A nanobody against a DUF2795 domain-containing protein from Streptomyces

The site on this target poses a mixed chemical problem. Much of it is acidic, which calls for positive charge from the binder, yet a proline, an alanine-lined helix face and a phenylalanine sit close by and offer greasy surface. A few of the target's own lysines and arginines are scattered among the acids, so a positive side chain can meet attraction and repulsion within a short distance. A binder has to match each patch with the right size and charge.

The target is a DUF2795 domain-containing protein from Streptomyces: MYLPVGPVRRADRQDHQDSEETAMASISPIDLQKALKGAEYPASRDDLVTLARDNGADDTLVEKLADAPTDEFDGPNDVQKAVFGNE

The binder is a nanobody, a single-domain antibody, and its starting sequence is: QVQLVETGGGLVQAGGSLRLSCVASGGTSSISAMGWFRQAPGKERDFVAGISIKSGFTYYQDSVKGRFTISRDNAKNTVYLQMNSLKPEDTAVYYCKARVRIPGSRYDSVPVWGRGTLVTVSS

Folding the sequences together gives this model.
């Protein structure tokens, strides 16, 4: 149809950008590396959860750390197993 | 609230097998992780195997990997530890542990422990 419909639609574009970042089904190793910048090992699960939150990590990543059944991590490889599972 | 009851411990010869069970009751929808720890006489309590409830990911101490298998009932209230190729150094009290989410908290949880079940592996 030939009528330009009323008001501007440009404002809606910013909402589209936000939705893609939060809907990730998988967490990348780079996301984990950023989340745990400054970690010192061995580290408790609770300390890594706090660090990841302070580093601005996505809530899904923080939840995976918080859901780990172990209380302490001896190194980065143990944390990768908690977030990504066994390879 | 959440309560854990372990069964399946006992005396077994080296090379044998046992299956431990941990039944959870109470507010089980708040459980975020379940697993097994063990404590030998004079030793600290050590992680053995666990499972994250949402992801289903399983975790094993290196010394038991390939010999022990953790699994969970479809009802999500019971976890099992199948222990194969048992060695005398596996002798310990085995404790079930759950992490229980604090109401209203997205990340915070507290541990809940079972009373333990004794596993003795004779040489």
């Amino acid at each position: 149809m030939y009528l330009p419909v009323g008001p501007v639609r440009r404002a809606d574009r910013q909402d589209h950008q936000d939705s893609e970042e939060t809907a990730m089904a998988s967490i990348s190793p780079i996301d984990l590396q950023k989340a745990l910048k400054g970690a010192e090992y061995p580290a408790s699960r609770d300390d890594l959860v706090t660090l990841a939150r302070d580093n601005g990590a996505d809530d899904t990543l923080v939840e995976k750390l918080a859901d780990a059944p172990t209380d302490e991590f001896d190194g980065p490889n143990d944390v990768q197993k908690a977030v990504f599972g066994n390879e | 609230q959440v309560q854990l009851v372990e069964t399946g411990g006992g005396l077994v010869q080296a090379g044998g097998s046992l299956r431990l069970s941990c039944v959870a009751s109470g507010g089980t929808s708040s459980i975020s992780a379940m697993g097994w720890f063990r404590q030998a006489p004079g030793k600290e309590r050590d992680f053995v195997a666990g499972i994250s409830i949402k992801s289903g990911f399983t975790y094993y101490q290196d010394s038991v990997k390939g010999r022990f298998t953790i699994s969970r009932d479809n009802a999500k209230n019971t976890v099992y530890l199948q222990m194969n190729s048992l060695k005398p150094e596996d002798t310990a009290v085995y404790y079930c542990k759950a992490r229980v989410r604090i109401p209203g908290s997205r990340y915070d949880s507290v541990p809940v422990w079972g009373r333990g079940t004794l596993v003795t592996v004779s040489s």

Residues are numbered sequentially along each chain, not by an antibody scheme. Nothing here has been tested at the bench: the structures and the binding outcomes alike come from computation.

In the starting model, the binder's CDR3 supplies most of the positive charge: K97 and R99 pair with the target's D71, R101 with D67, and R106 with D59 and E63. CDR2 adds K54, which pairs with E63, and the aromatic residues F57 and Y59. Each trial below changes the current lead, meaning the best design so far.

Q: The first trial makes three swaps, F57V, Y59M and R99N. In the start, F57 rests on the target's F84 and G85, Y59 covers P69, K81 and A82, and R99 pairs with D71 while crowding the like-charged R45. Describe the predicted binding consequence.

A: Improvement, and a large one in the prediction, so this variant becomes the current lead. V57 keeps only G85, M59 reaches P69, T70, D78 and A82, and N99 sits lightly near R45, A68 and D71. Removing the charge clash with R45 may help, but the three swaps come together and the credit can't be divided.

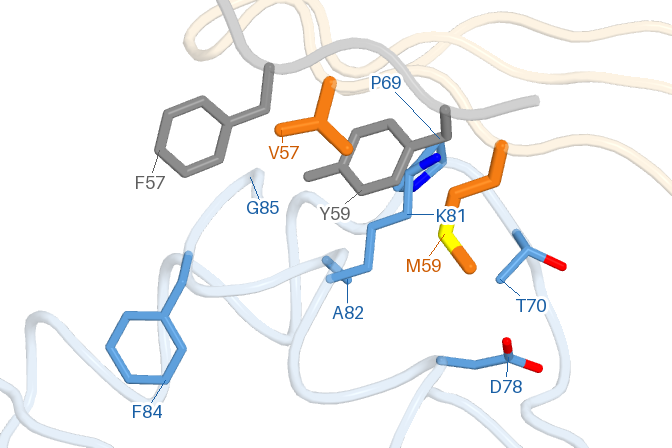
Close-up of Y59M and F57V near the target's P69, A82, F84 and G85, with the old side chains gray, the new ones orange and the target blue. These views use one predicted model apiece and draw its polar contacts as dashes; the text counts only contacts that most of the models share.

Q: The next trial pairs N99I with Y107M. N99 makes only light contact, while Y107, in CDR3, lies against the target's R53, D59, V62 and E63 and hydrogen-bonds to D59. Does the pair bring about stronger predicted binding than the current lead?

A: No, predicted binding weakens greatly, and the lead stays. I99 now touches T70 and D71, and M107 shifts to V49, V62 and A66. Losing the aromatic ring's contacts with R53, D59 and E63 is a likely part of the cost, though N99I may share the blame.

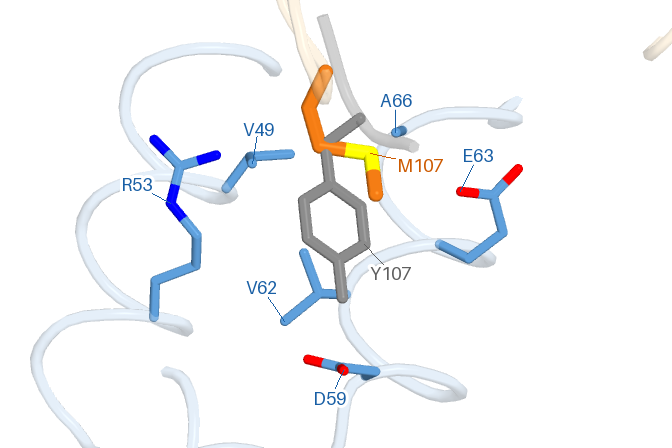
Close-up of Y107M among the target's R53, D59, V62, E63 and A66.

Q: This trial combines S52D and R101F. Both old residues serve the target's D67: S52 hydrogen-bonds to its backbone, and R101 forms a salt bridge with it. What is the predicted binding outcome?

A: A large reduction, so the lead is unchanged. The model settles on no reliable placement, which leaves no new contacts to read. The pair adds a negative charge near D67 and removes a positive one, a likely reason for the loss, but the two effects are not separated.

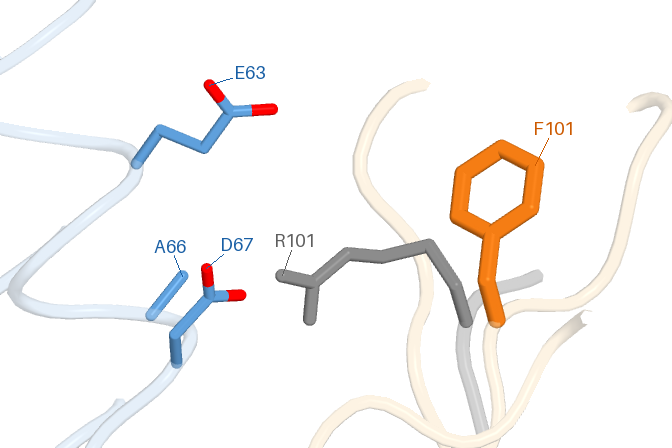
Close-up of R101F laid onto the earlier design's pose, near the target's E63, A66 and D67.

Q: Here S52Y joins N99Q. S52 again holds the backbone of the target's D67, and N99 hovers near R45, A68 and D71. Is this variant predicted to be a poorer binder than the current lead?

A: Yes, a much poorer one by prediction, and the lead stays. Again no dependable pose emerges. Tyrosine is far bulkier than serine and may not fit at 52, but N99Q changes at the same time, so this remains a guess.

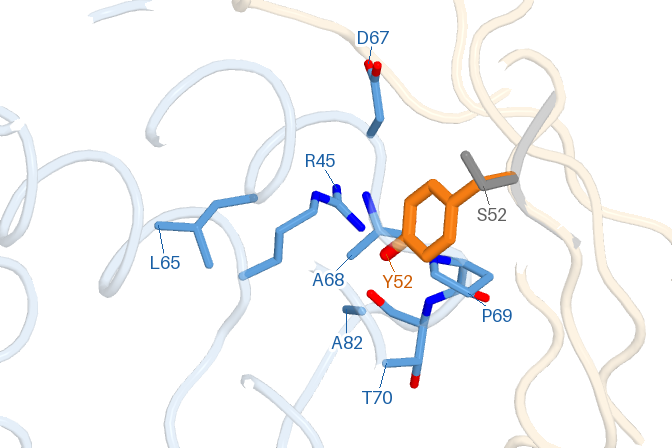
Close-up of S52Y laid onto the earlier design's pose, near the target's D67, A68, P69 and A82.

Q: K54I is a single swap in CDR2. In this lead K54 sits close to the target's E63 and D67 without a firm contact. Describe its predicted binding consequence.

A: Decline, and a steep one in the prediction; the lead is kept. I54 does lie against D67, but it offers a greasy side chain to an acid. The likely loss is the positive charge that suits E63 and D67.

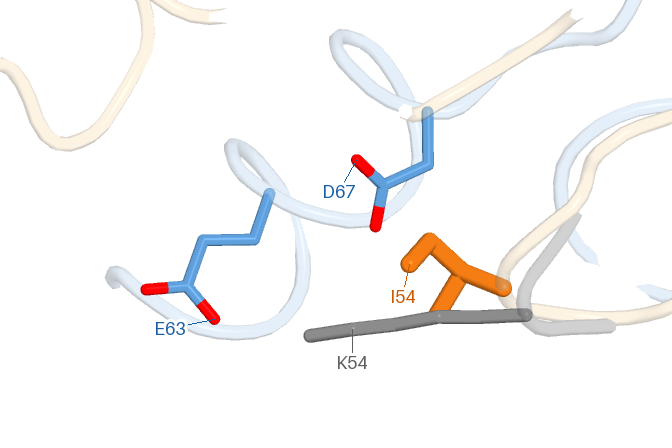
Close-up of K54I beside the target's E63 and D67.

Q: Y107F removes one hydroxyl group from the CDR3 tyrosine that touches the target's R53, D59, V62 and E63 and hydrogen-bonds to D59. Does it bring about stronger predicted binding than the current lead?

A: Yes, predicted binding is plainly stronger, and Y107F is carried forward. F107 keeps all four packing contacts and gives up only the hydrogen bond. The ring seems to matter more here than the hydroxyl, which may cost more to bury than its bond repays.

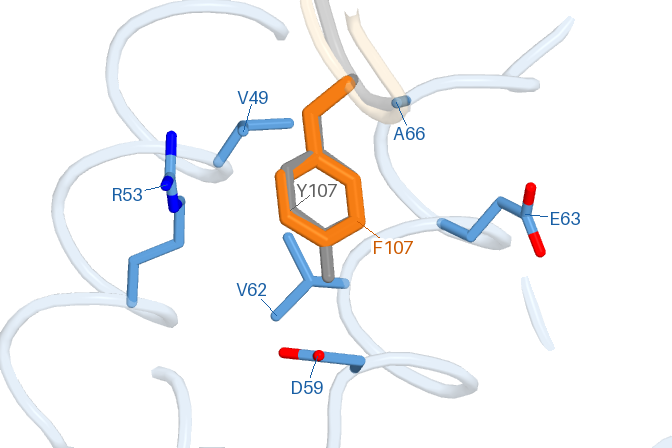
Close-up of Y107F among the target's R53, D59, V62 and E63.

Q: A33L enlarges a small CDR1 residue that sits lightly near the target's D67, A68 and P69. What is the predicted binding outcome?

A: A large reduction, and the lead stays. L33 rests on D67, V57 gains P69 and M59 gains F73, but S32 loses D67 and K54 loses its salt bridge with E63. The larger side chain probably disturbs its neighbors at a spot that suits a small one.

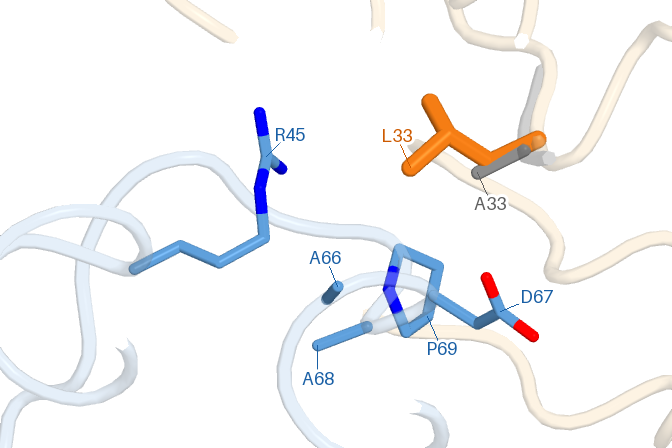
Close-up of A33L near the target's D67, A68 and P69.

Q: The same alanine, with the same light contacts to D67, A68 and P69, now becomes an acid: A33D. Is this variant predicted to be a poorer binder than the current lead?

A: Yes, far poorer in the prediction, so nothing is carried forward. The model finds no trustworthy pose. A negative charge placed near the target's D67 is a likely cause, since like charges repel.

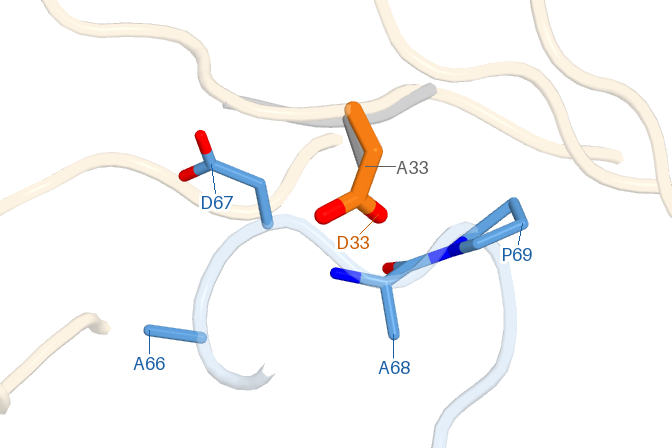
Close-up of A33D laid onto the earlier design's pose, near the target's D67, A68 and P69.

Q: M59N exchanges a long, greasy CDR2 side chain for a short polar one. M59 covers the target's P69, T70, D78, K81 and A82. Describe the predicted binding consequence.

A: Decline, again large by prediction, and the lead holds. N59 stays on K81 and A82 and hydrogen-bonds to the backbone of K81, but it gives up P69, T70 and D78. That lost coverage may be part of the reason, though the contacts alone don't settle it.

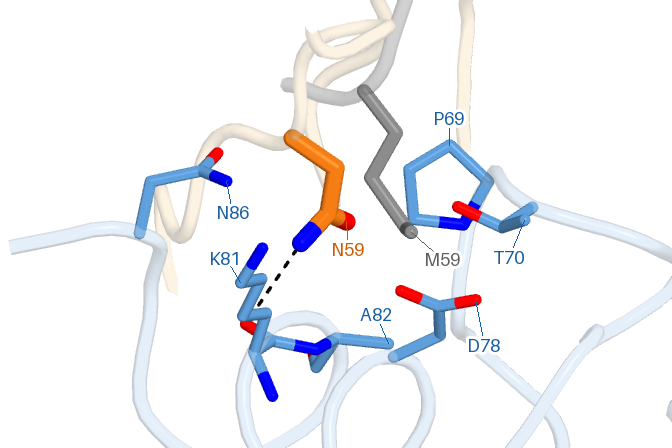
Close-up of M59N near the target's P69, T70, D78, K81 and A82.

Q: This trial joins K54R to M59T. K54 forms a salt bridge with the target's E63, and M59 still covers P69, T70, D78, K81 and A82. Does the pair bring about stronger predicted binding than the current lead?

A: Yes, plainly stronger binding is predicted, and both swaps are carried forward. R54 keeps the salt bridge and also lies against E63. T59 retains only K81 and A82, while A33 and F47 gain P69 and F37 gains D71. Arginine's broader contact with E63 may help, but neither swap is tested alone.

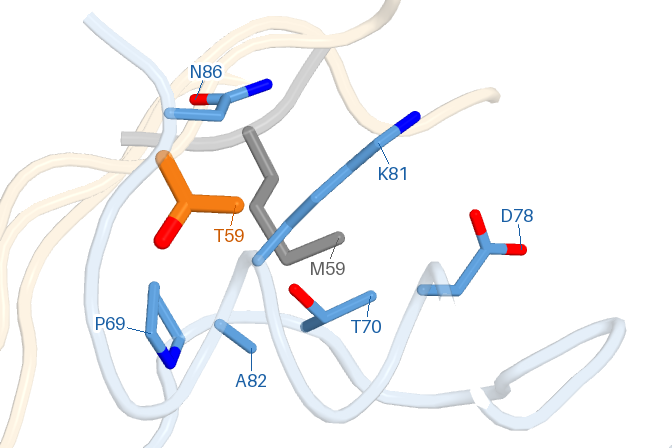
Close-up of M59T near the target's P69, T70, D78, K81 and A82.

Q: S32E and S52D place two acids on the binder at once. S32 sits lightly near the target's A66 and D67, and S52 touches D67 and hydrogen-bonds to its backbone. What is the predicted binding outcome?

A: A large reduction, with the lead unchanged. No reliable pose comes out of the model. Added negative charge around D67 is the likely trouble, though which acid does more harm is unclear.

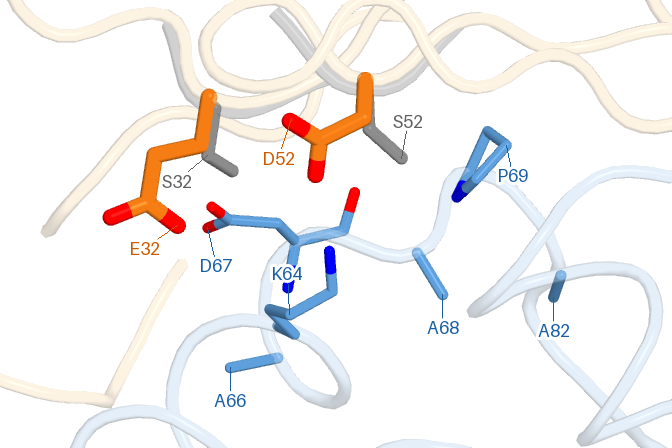
Close-up of S52D and S32E laid onto the earlier design's pose, near the target's A66, D67 and A68.

Q: S32D arrives with R54K. S32 has its light contacts with the target's A66 and D67, while R54 pairs with E63 and lies against it. Is this variant predicted to be a poorer binder than the current lead?

A: No, a roughly equivalent one by prediction, so the lead stays as it is. D32 sits near the like-charged D67, K54 keeps the salt bridge with E63 but not the wider contact, and Y60 gains N86. Keeping a positive charge at 54 probably helps hold binding level, although opposing effects could also cancel.

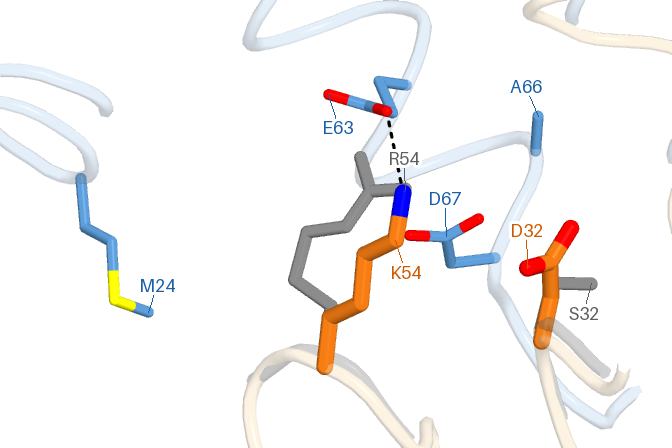
Close-up of R54K and S32D near the target's E63, A66 and D67.

Q: This trial couples A33T with F107D. A33 rests on the target's P69, and F107 lies against R53, D59, V62, E63 and A66. Describe the predicted binding consequence.

A: Decline, a large one in the prediction, and neither swap is kept. The model gives no dependable pose. D107 would replace a ring with a negative charge near D59 and E63, a likely source of repulsion; the share owed to A33T is unknown.

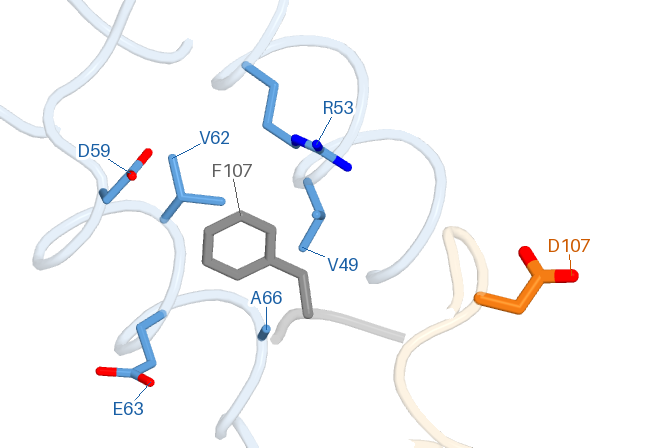
Close-up of F107D laid onto the earlier design's pose, near the target's R53, D59, V62, E63 and A66.

Q: Three swaps come together here: S32H, N99R and F107Y. S32 is lightly placed near A66 and D67, N99 hydrogen-bonds to the backbone of the target's A68, and F107 has its five packing contacts. Do they bring about stronger predicted binding than the current lead?

A: No, predicted binding weakens greatly, and the lead stays. H32 touches D67, R99 pairs with D71 but crowds R45, and Y107 regains a hydrogen bond to D59. The bond from 99 to A68 is lost, as is F37's contact with D71. With so many contacts kept or gained, the size of the drop isn't well explained.

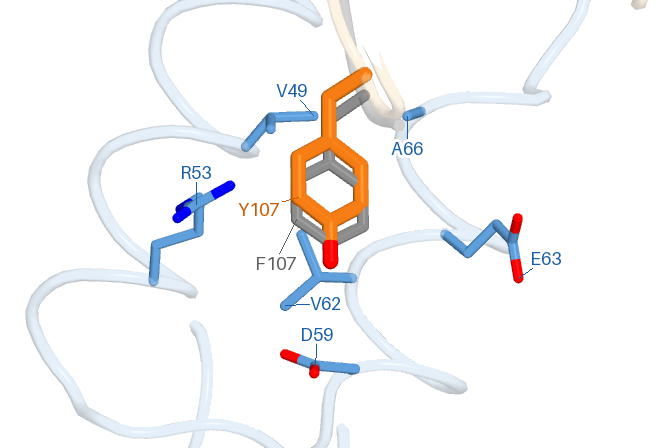
Close-up of F107Y among the target's V49, R53, D59, V62, E63 and A66.

Q: S32D, S52D and K97N are tried as a set. S32 sits near A66 and D67, S52 holds the backbone of D67, and K97 pairs with the target's D71 while lying close to R45. What is the predicted binding outcome?

A: A large reduction, and the lead is retained. There is no reliable pose to examine. The set adds two negative charges and removes a positive one beside an acidic surface, which likely hurts, but no single swap can be blamed.

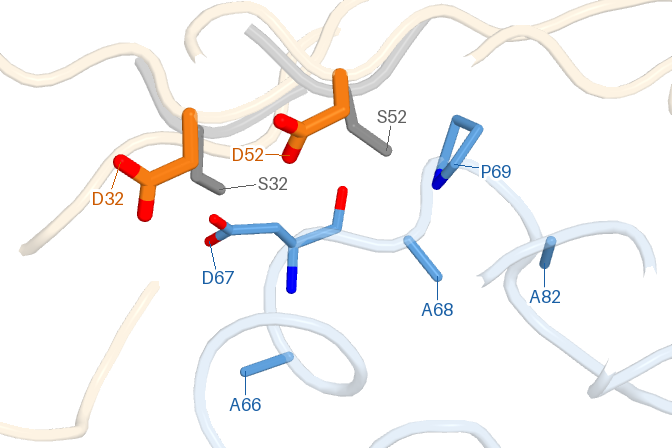
Close-up of S52D and S32D laid onto the earlier design's pose, near the target's A66, D67, A68 and P69.

Q: G50V adds a branched side chain to a CDR2 glycine that only grazes the target's P69. Is this variant predicted to be a poorer binder than the current lead?

A: Yes, a far poorer one by prediction, so the glycine stays. The model offers no trustworthy pose. Since glycine has no side chain, the added bulk is the likely problem, whether against the target or within the loop.

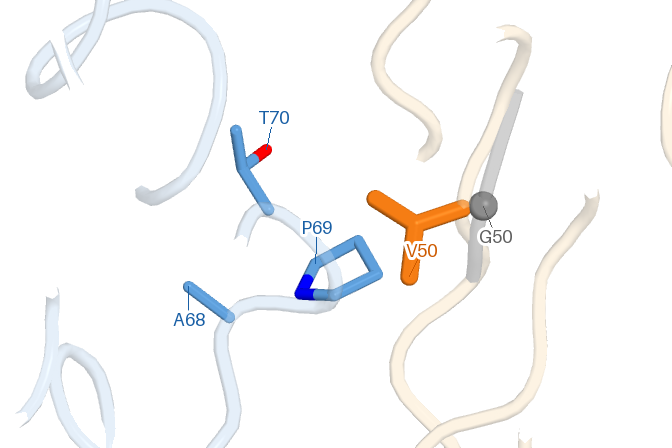
Close-up of G50V laid onto the earlier design's pose, near the target's A68, P69 and T70.

The best design overall is the lead set by K54R and M59T, and its sequence is: QVQLVETGGGLVQAGGSLRLSCVASGGTSSISAMGWFRQAPGKERDFVAGISIRSGVTTYQDSVKGRFTISRDNAKNTVYLQMNSLKPEDTAVYYCKANVRIPGSRFDSVPVWGRGTLVTVSS

It differs from the start by K54R, F57V, Y59T, R99N and Y107F, and is predicted to bind far better than the start.

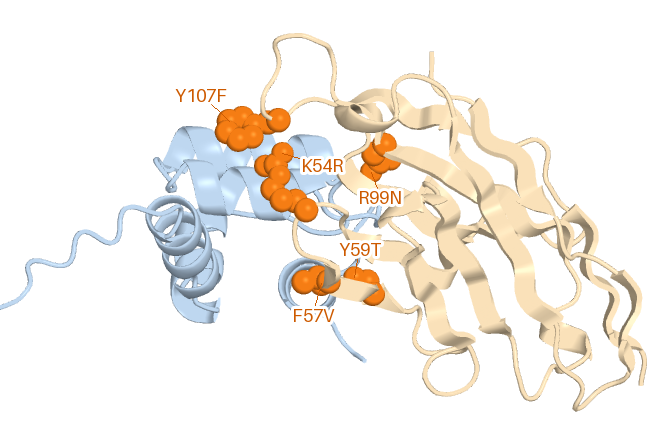
The whole final complex, with the target pale blue, the binder pale orange and the side chains that differ from the start shown as orange spheres.

Q: What does this target want from a binder?

A: The predictions favor positive charge facing the target's acids. Position 54 needs a lysine or arginine for E63, and isoleucine there fails on its own. R101 toward D67, K97 toward D71 and R106 toward D59 and E63 form the other salt bridges; R101 and K97 are changed only alongside other swaps, and R106 never is.

Position 107 favors a flat aromatic ring against R53, D59, V62 and E63, with phenylalanine ahead of tyrosine in the one direct comparison. Methionine and aspartate lose there, though always in company.

Small residues suit the tight places. Position 33 favors alanine, since leucine and aspartate each fail alone, and position 50 favors glycine over valine. Serine at 52 holds the backbone of D67, and every variant with aspartate or tyrosine there does badly, always with other swaps present.

Position 59 is less clear: threonine sits in the best design and asparagine fails alone, yet both touch K81 and A82. At 99, asparagine is the safest choice on this evidence, but no swap there is tested by itself. Above all, the predictions warn against new acids near D67, with a milder verdict at 32, where aspartate roughly holds level when paired with R54K.